Editing a nanobody against a PqqD family protein

The target is a PqqD family protein from Bacillaceae, possibly a single domain of it. The binding site spans strands, helices and loops, with a hydrophobic patch bordered by acidic residues.

Target sequence: MKKKIYILKKDIFFDKNPEGIFILSPKGETLILDDEVAMVIWKEFNENSHLTNENLVGKLLIDFNLDVTFKERVENDVTRFFAELLNHGLIEEREYELHESIH

Starting nanobody: EVQLVESGGGLVQAGGSLRLFCAASGFTVSTYVMAWLRQAPGKRREWVATILRTGGTLYADSVKDRFTISRDNAKNTVSLQMNSLKPEDTAIYFCARNDNGIVTFREESFDYWGQGTQVTVSS

Here is the predicted structure of the unmutated complex.
């Protein structure tokens, strides 16, 4: 079974101010995170060595006091957000394969 | 259905002023990041101004201190006040909406567009 993890690229410059989080991409473009959920996700990337979709969805449901009926919507939003970060060169996607131990 | 309809364009002499309007339907303008972009003949759409959900505003260097983006939540409109107009401001002006809260200053950051309104500045 393959599991995807996401890792923040090194030396990403960003500035947090009242208007949002301003990120300078490796390609020299400015991104502005204006959404509260997007800003929480960005903080999680800076505090952890890697993220999974599942762990981040669970955290967002708790942080925003959302019940399980919101899970699919949050999953879709996280997936879209990761795709944007990948497209702008801010994170990397890697696959880990979970194997049963075979001796 | 999401729609954006620009109006207020026209012909104006250099040094003059115009105010553009963007009427939105199918959503509330204050819940999205909204922007104005413009396209001169033979060029890509270039970013002009953005209004964030917080109400914060950002401007391209070429229009800073001359243009003002604003929104009217009661009328569900976004406006662009354009002062001290120059011939190089001649373009089709588009209203645009960013859906996901990840904003860049490239046209690819915007998901919905109006048809545009022509602004022509003569010398």
């Amino acid at each position: 079974m393959k599991k995807k993890i996401y890792i923040l690229k090194k030396d990403i410059f960003f500035d947090k101010n009242p208007e949002g989080i301003f990120i300078l991409s490796p390609k020299g473009e400015t991104l502005i995170l204006d959404d509260e959920v997007a800003m929480v996700i960005w903080k999680e990337f800076n505090e952890n060595s890697h993220l999974t979709n599942e762990n981040l969805v669970g955290k967002l449901l708790i942080d925003f006091n959302l019940d399980v009926t919101f899970k699919e919507r949050v999953e879709n939003d996280v997936t879209r957000f990761f795709a944007e970060l990948l497209n702008h060169g801010l994170i990397e996607e890697r696959e880990y394969e979970l194997h049963e131990s075979i001796h | 259905e999401v729609q954006l309809v620009e109006s207020g364009g026209g012909l104006v002499q250099a040094g003059g002023s115009l105010r553009l309007f963007c009427a939105a339907s199918g959503f509330t303008v204050s819940t999205y990041v909204m922007a104005w972009l413009r396209q001169a003949p033979g060029k890509r759409r270039e970013w002009v101004a953005t209004i964030l959900r917080t109400g914060g505003t950002l401007y391209a260097d070429s229009v800073k201190d001359r243009f003002t983006i604003s929104r009217d939540n009661a009328k569900n409109t976004v406006s662009l006040q354009m002062n001290s107009l120059k011939p190089e401001d001649t373009a089709i002006y588009f209203c645009a909406r960013n859906d996901n809260g990840i904003v860049t200053f490239r046209e690819e950051s915007f998901d919905y567009w109006g048809q545009g309104t022509q602004v022509t500045v003569s010398s």

Residues are numbered sequentially along each chain, not by an antibody scheme. At the start, the binder's CDR3 loop runs along target residues Glu29 to Asp34 and reaches the helix bearing Phe81, Glu84 and His88. CDR1 and CDR2 meet at the target's Asp34. The template is the best design so far, and each mutant is made from it and compared with it. All structures and binding outcomes here come from computation, not measurement.

1. Is T104V a good idea or a bad idea for binding? A bad idea; predicted binding drops. The binder's Thr104, in CDR3, rests against target Leu31 and His88, and with valine the complex cannot be modelled reliably. The two side chains are similar in shape, which suggests that the hydroxyl matters.

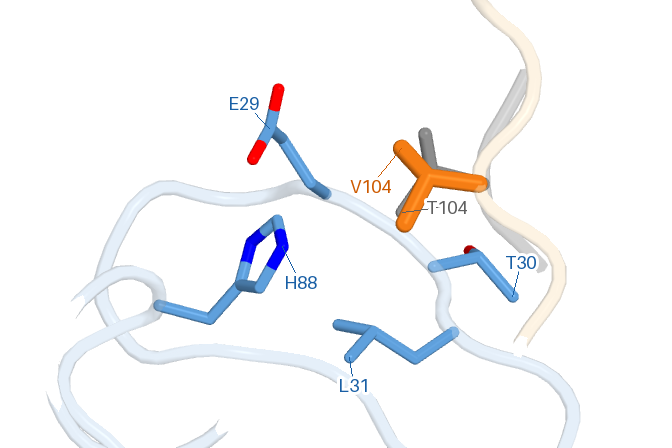
T104V beside target Glu29, Thr30, Leu31 and His88, with the old side chain gray, the new one orange and target residues blue. Dashes in these pictures mark polar contacts in a single prediction; a bond that most other predictions lack is treated as absent in the text.

2. Does V33L weaken or strengthen binding? It weakens it, by prediction. Val33 in CDR1 lies against target Asp34, while the leucine mutant has no dependable placement. The longer side chain may fit poorly there.

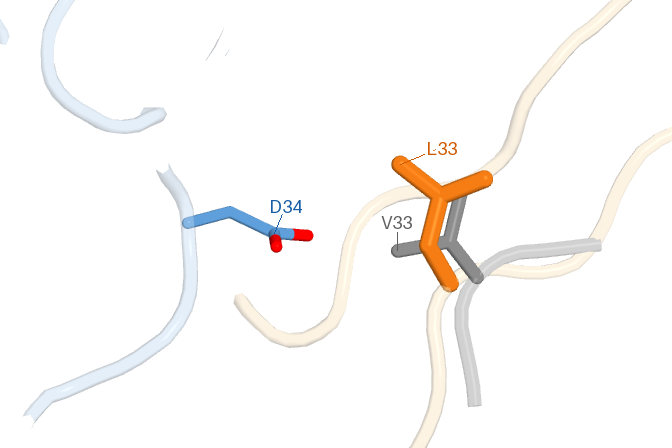
V33L beside target Asp34.

3. Is L52Y worth making? Probably not; binding is predicted to fall. Leu52 in CDR2 also contacts target Asp34, and tyrosine leaves the docking uncertain. Its ring may be too bulky for the space.

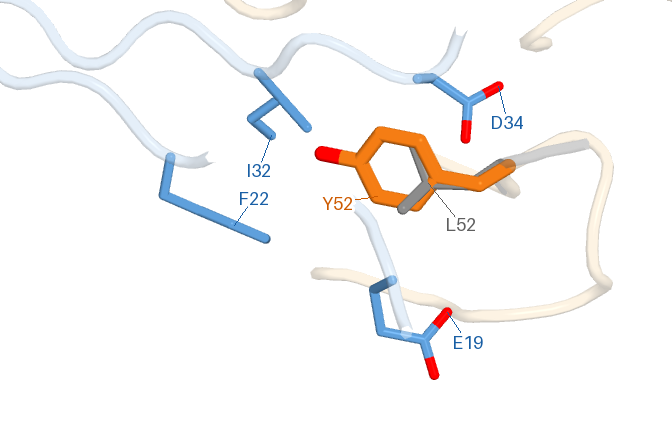
L52Y laid onto the template's pose, with target Glu19, Phe22, Ile32 and Asp34.

4. Is F105I expected to enhance or reduce affinity? It is expected to reduce it. Phe105 in CDR3 covers target Thr30 and Ile32, and no clear binding mode emerges with isoleucine. A broad ring plausibly suits this strand surface better than a branched chain.

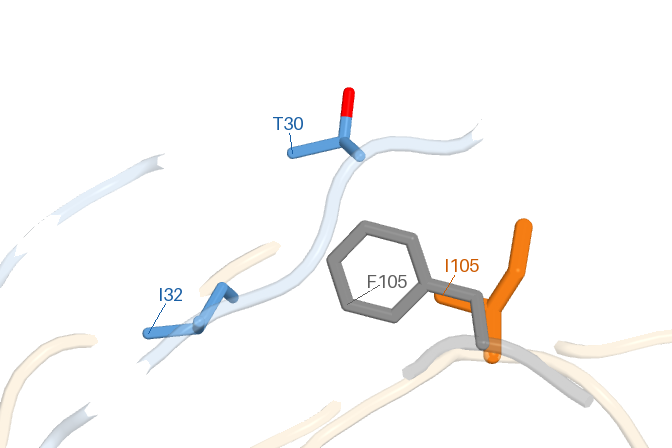
F105I with target Thr30 and Ile32.

5. Does V103Y/R106K do anything to binding? Yes, it strengthens predicted binding, and this mutant becomes the template. In CDR3, Tyr103 keeps valine's backbone hydrogen bond to target Ile32 and adds packing against that residue. Lys106 keeps arginine's salt bridge to target Glu29 and also lies against it.

Elsewhere, binder Leu52 gains contact with target Glu19 and Ile32, and binder Thr54 hydrogen-bonds to the Glu19 backbone. Target Asp34 loses its packing with binder Val33 and its backbone bond to binder Gly101. The added packing may explain the gain, but neither edit can be credited alone.

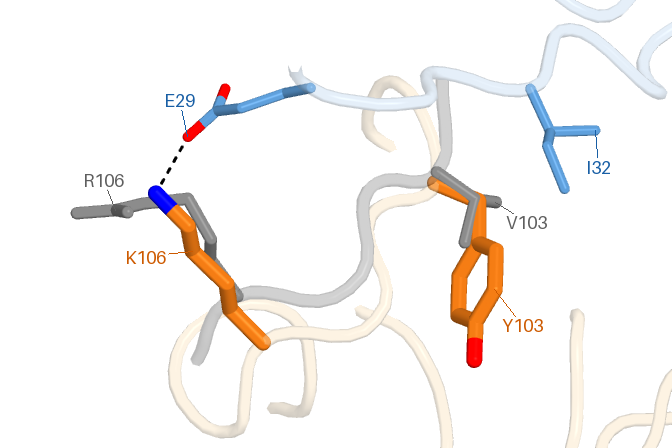
V103Y/R106K with target Glu29 and Ile32.

6. Good idea or bad idea: L58I? Bad idea; computed binding drops sharply. Leu58 in CDR2 leans on target Phe22, and the isoleucine mutant cannot be placed with confidence. Both residues are hydrophobic and equal in size, so the position of the branch probably matters.

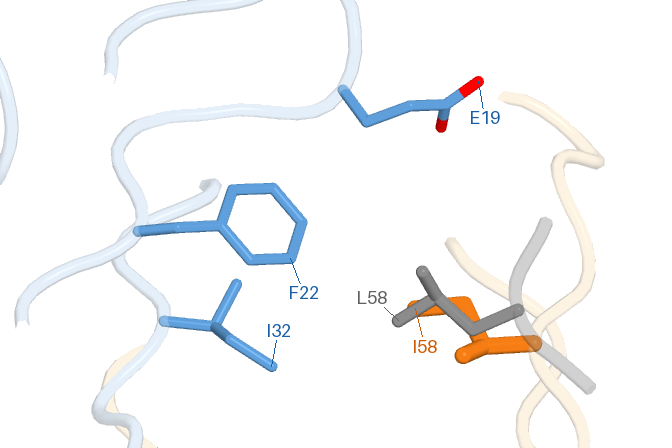
L58I with target Glu19, Phe22 and Ile32.

7. Does K106Y weaken or strengthen binding? It greatly weakens modelled binding. Binder Lys106 pairs with target Glu29, whereas tyrosine is uncharged and yields no reliable complex. Arginine and lysine both make the salt bridge, which points to a need for positive charge.

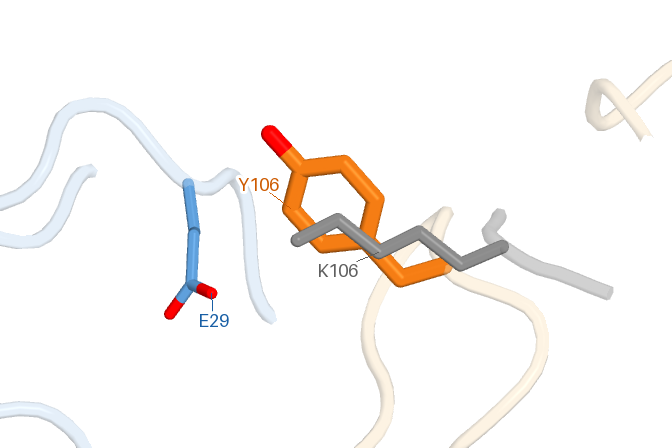
K106Y beside target Glu29.

8. Would R53L be worth it? Probably not; binding is predicted to fall steeply. Arg53 in CDR2 lies against target Asp34 and Asp35, holding Asp34 by a salt bridge and a backbone hydrogen bond. With leucine the docking is unresolved, plausibly because this acidic loop loses a complementary charge.

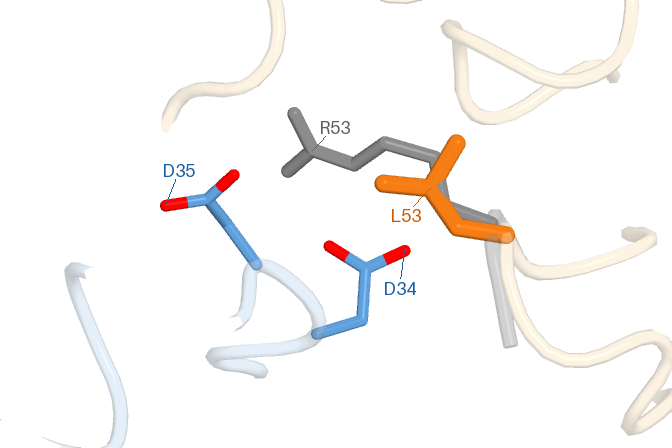
R53L laid onto the template's pose, with target Asp34 and Asp35.

9. Should R53Y/T57V enhance or reduce affinity? A large reduction is expected, and no trustworthy pose emerges. Tyrosine, like leucine, removes the charge facing target Asp34, while Thr57 in CDR2 only grazes target Glu19 in the template. The lost arginine could be explanation enough, though the share of T57V is unknown.

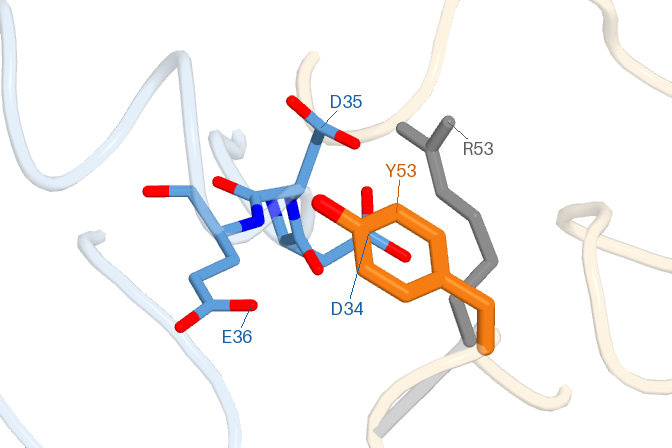
R53Y laid onto the template's pose, with target Asp34, Asp35 and Glu36.

10. Does V33N affect binding at all? Yes, it is predicted to weaken it greatly. Binder Val33 now only brushes target Asp34, yet asparagine leaves the complex uncertain. That faint contact does not explain the loss. Since leucine also fares poorly, valine may help support the binder's own loops.

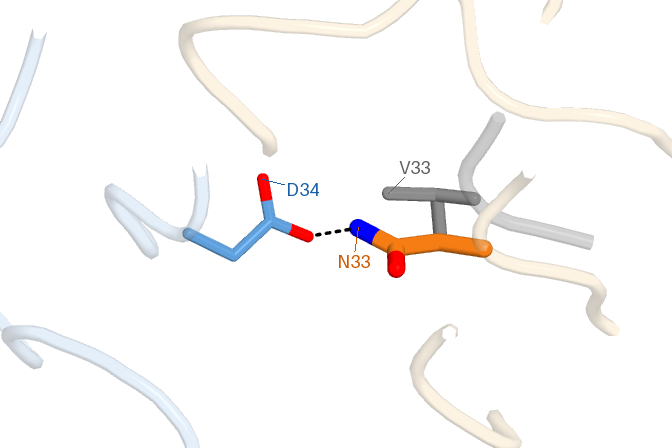
V33N beside target Asp34.

11. Is T57Y a good idea or a bad one? A bad one; predicted binding falls a long way. Binder Thr57 scarcely reaches target Glu19, and the tyrosine mutant has no convincing placement. The contacts offer no clear reason.

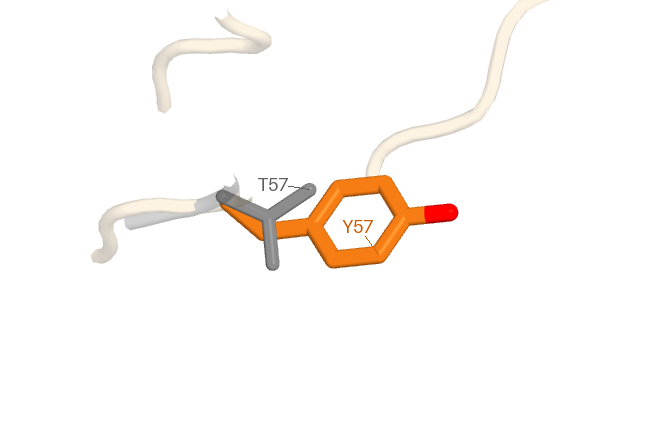
T57Y, with no target residue near enough to be drawn.

12. Does T104L weaken or strengthen binding? It weakens computed binding severely. In this template, binder Thr104 makes only glancing contact with target Thr30, Leu31 and His88, but leucine unsettles the modelled complex. As with valine, the missing hydroxyl may matter, perhaps for the shape of CDR3.

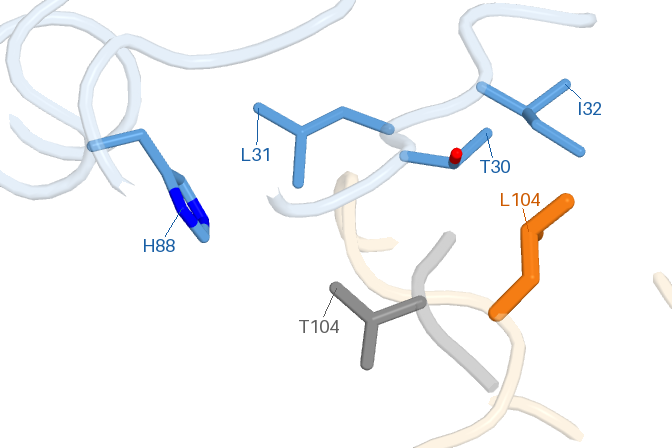
T104L laid onto the template's pose, with target Thr30, Leu31, Ile32 and His88.

13. Is G101R worth making? Probably, yes. A gain in binding is predicted, and this mutant becomes the template. Gly101 in CDR3 hardly meets target Glu84. Arginine forms salt bridges to target Asp35 and Asp77, lies against Phe81 and makes a backbone hydrogen bond to Glu84. Binder Ile102 also gains contact with target His88, while binder Leu52 loses its packing with Glu19. A long, positively charged side chain seems well matched to an aromatic surface flanked by acids.

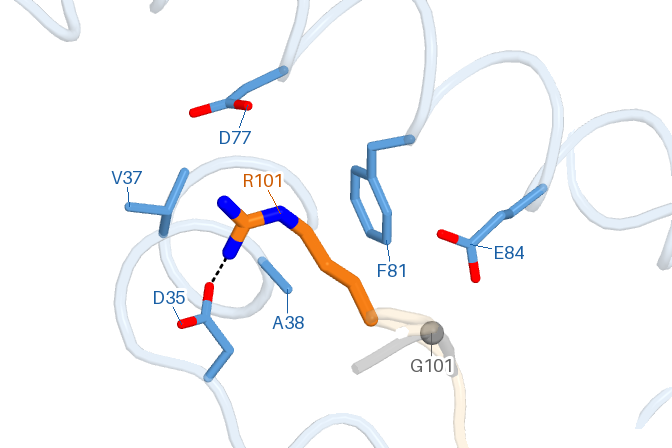
G101R with target Asp35, Val37, Ala38, Asp77, Phe81 and Glu84.

14. Is I102L expected to raise or lower affinity? It is expected to lower it. Ile102 in CDR3 nestles among target Leu31, Leu33, Phe81, Glu84, Leu85 and His88. Leucine keeps the backbone hydrogen bond to Glu84 and reaches Leu90, but gives up Phe81 and Leu85. Moving the branch outward appears to suit this pocket less well.

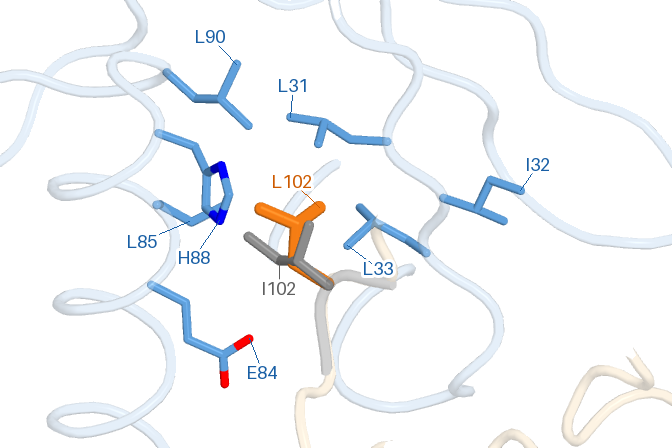
I102L with target Leu31, Ile32, Leu33, Glu84, Leu85, His88 and Leu90.

15. Does N100V do anything to binding? Yes, it weakens it in the prediction. Asn100 in CDR3 sits against target Glu84, which valine only skims. A polar amide is probably a better neighbour for that acid.

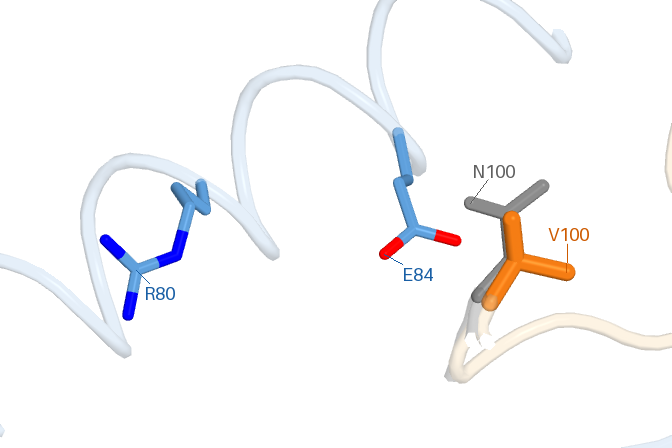
N100V with target Arg80 and Glu84.

16. Good idea or bad idea: I102W/Y103F? Bad idea; predicted binding drops heavily, with no dependable pose. Tryptophan may overfill the target pocket around Leu31, Leu33 and Phe81 that holds isoleucine. Phenylalanine removes the hydroxyl from the ring lying on target Ile32, and the two effects cannot be separated.

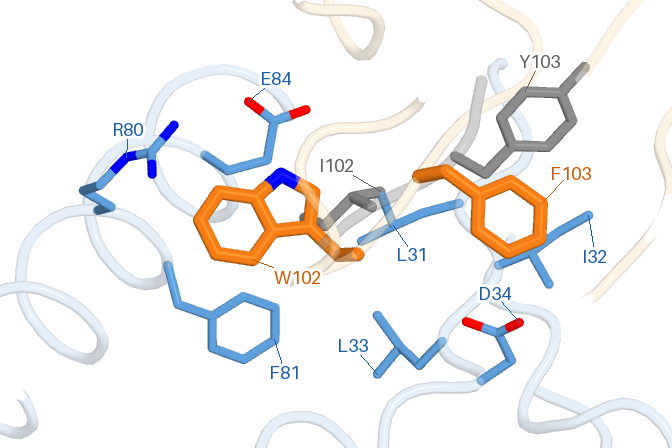
I102W/Y103F with target Leu31, Ile32, Leu33, Asp34, Arg80, Phe81 and Glu84.

17. Does I102V weaken or strengthen binding? It strengthens modelled binding, and the edit is kept. Binder Val102 loses isoleucine's contact with target Leu85 but retains Leu31, Leu33, Phe81, Glu84 and His88, along with the backbone hydrogen bond to Glu84. The contacts alone do not explain the gain. Valine branches next to the backbone as isoleucine does, and its smaller size may let the loop settle more easily.

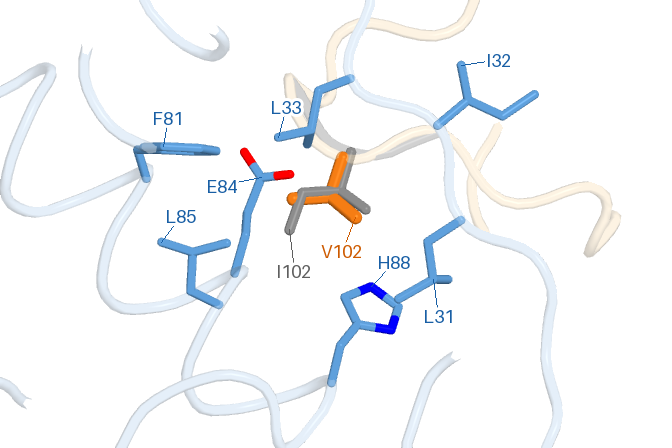
I102V with target Leu31, Ile32, Leu33, Phe81, Glu84, Leu85 and His88.

The best design overall carries G101R/I102V/V103Y/R106K. It is predicted to bind far better than the starting nanobody, through a confidently modelled interface.

Final sequence: EVQLVESGGGLVQAGGSLRLFCAASGFTVSTYVMAWLRQAPGKRREWVATILRTGGTLYADSVKDRFTISRDNAKNTVSLQMNSLKPEDTAIYFCARNDNRVYTFKEESFDYWGQGTQVTVSS

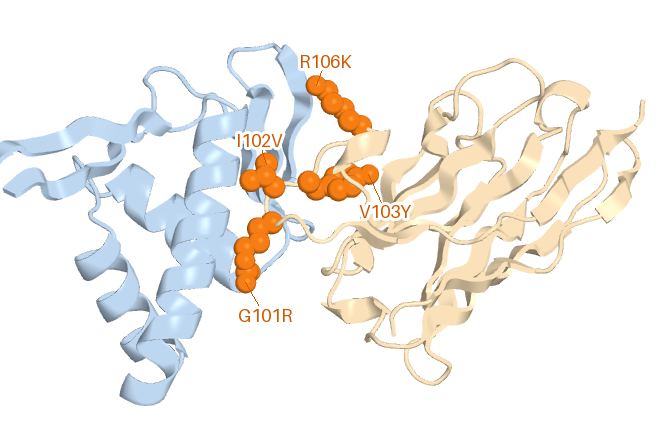
The whole final complex, with the target pale blue, the binder pale orange and the side chains that differ from the start as orange spheres.

What does this target want from a binder? The predictions favor positive charges facing its acids: binder Arg53 at target Asp34, Arg101 at Asp35 and Asp77, and lysine or arginine at position 106 opposite Glu29. For the target pocket lined by Leu31, Leu33 and Phe81, they favor a compact, beta-branched residue at binder position 102, with valine ahead of isoleucine and leucine behind both. Along the target's strands, binder Tyr103 pairs its backbone with Ile32, the aromatic residues Tyr103 and Phe105 cover that same isoleucine, and binder Leu58 meets Phe22.

The predictions also favor keeping the binder's Val33 and Leu52, and its small polar Thr57, Asn100 and Thr104. They argue against removing the positive charges, placing bulky rings at positions 52, 57 and possibly 102, or assuming that a residue is free to change because it makes little contact.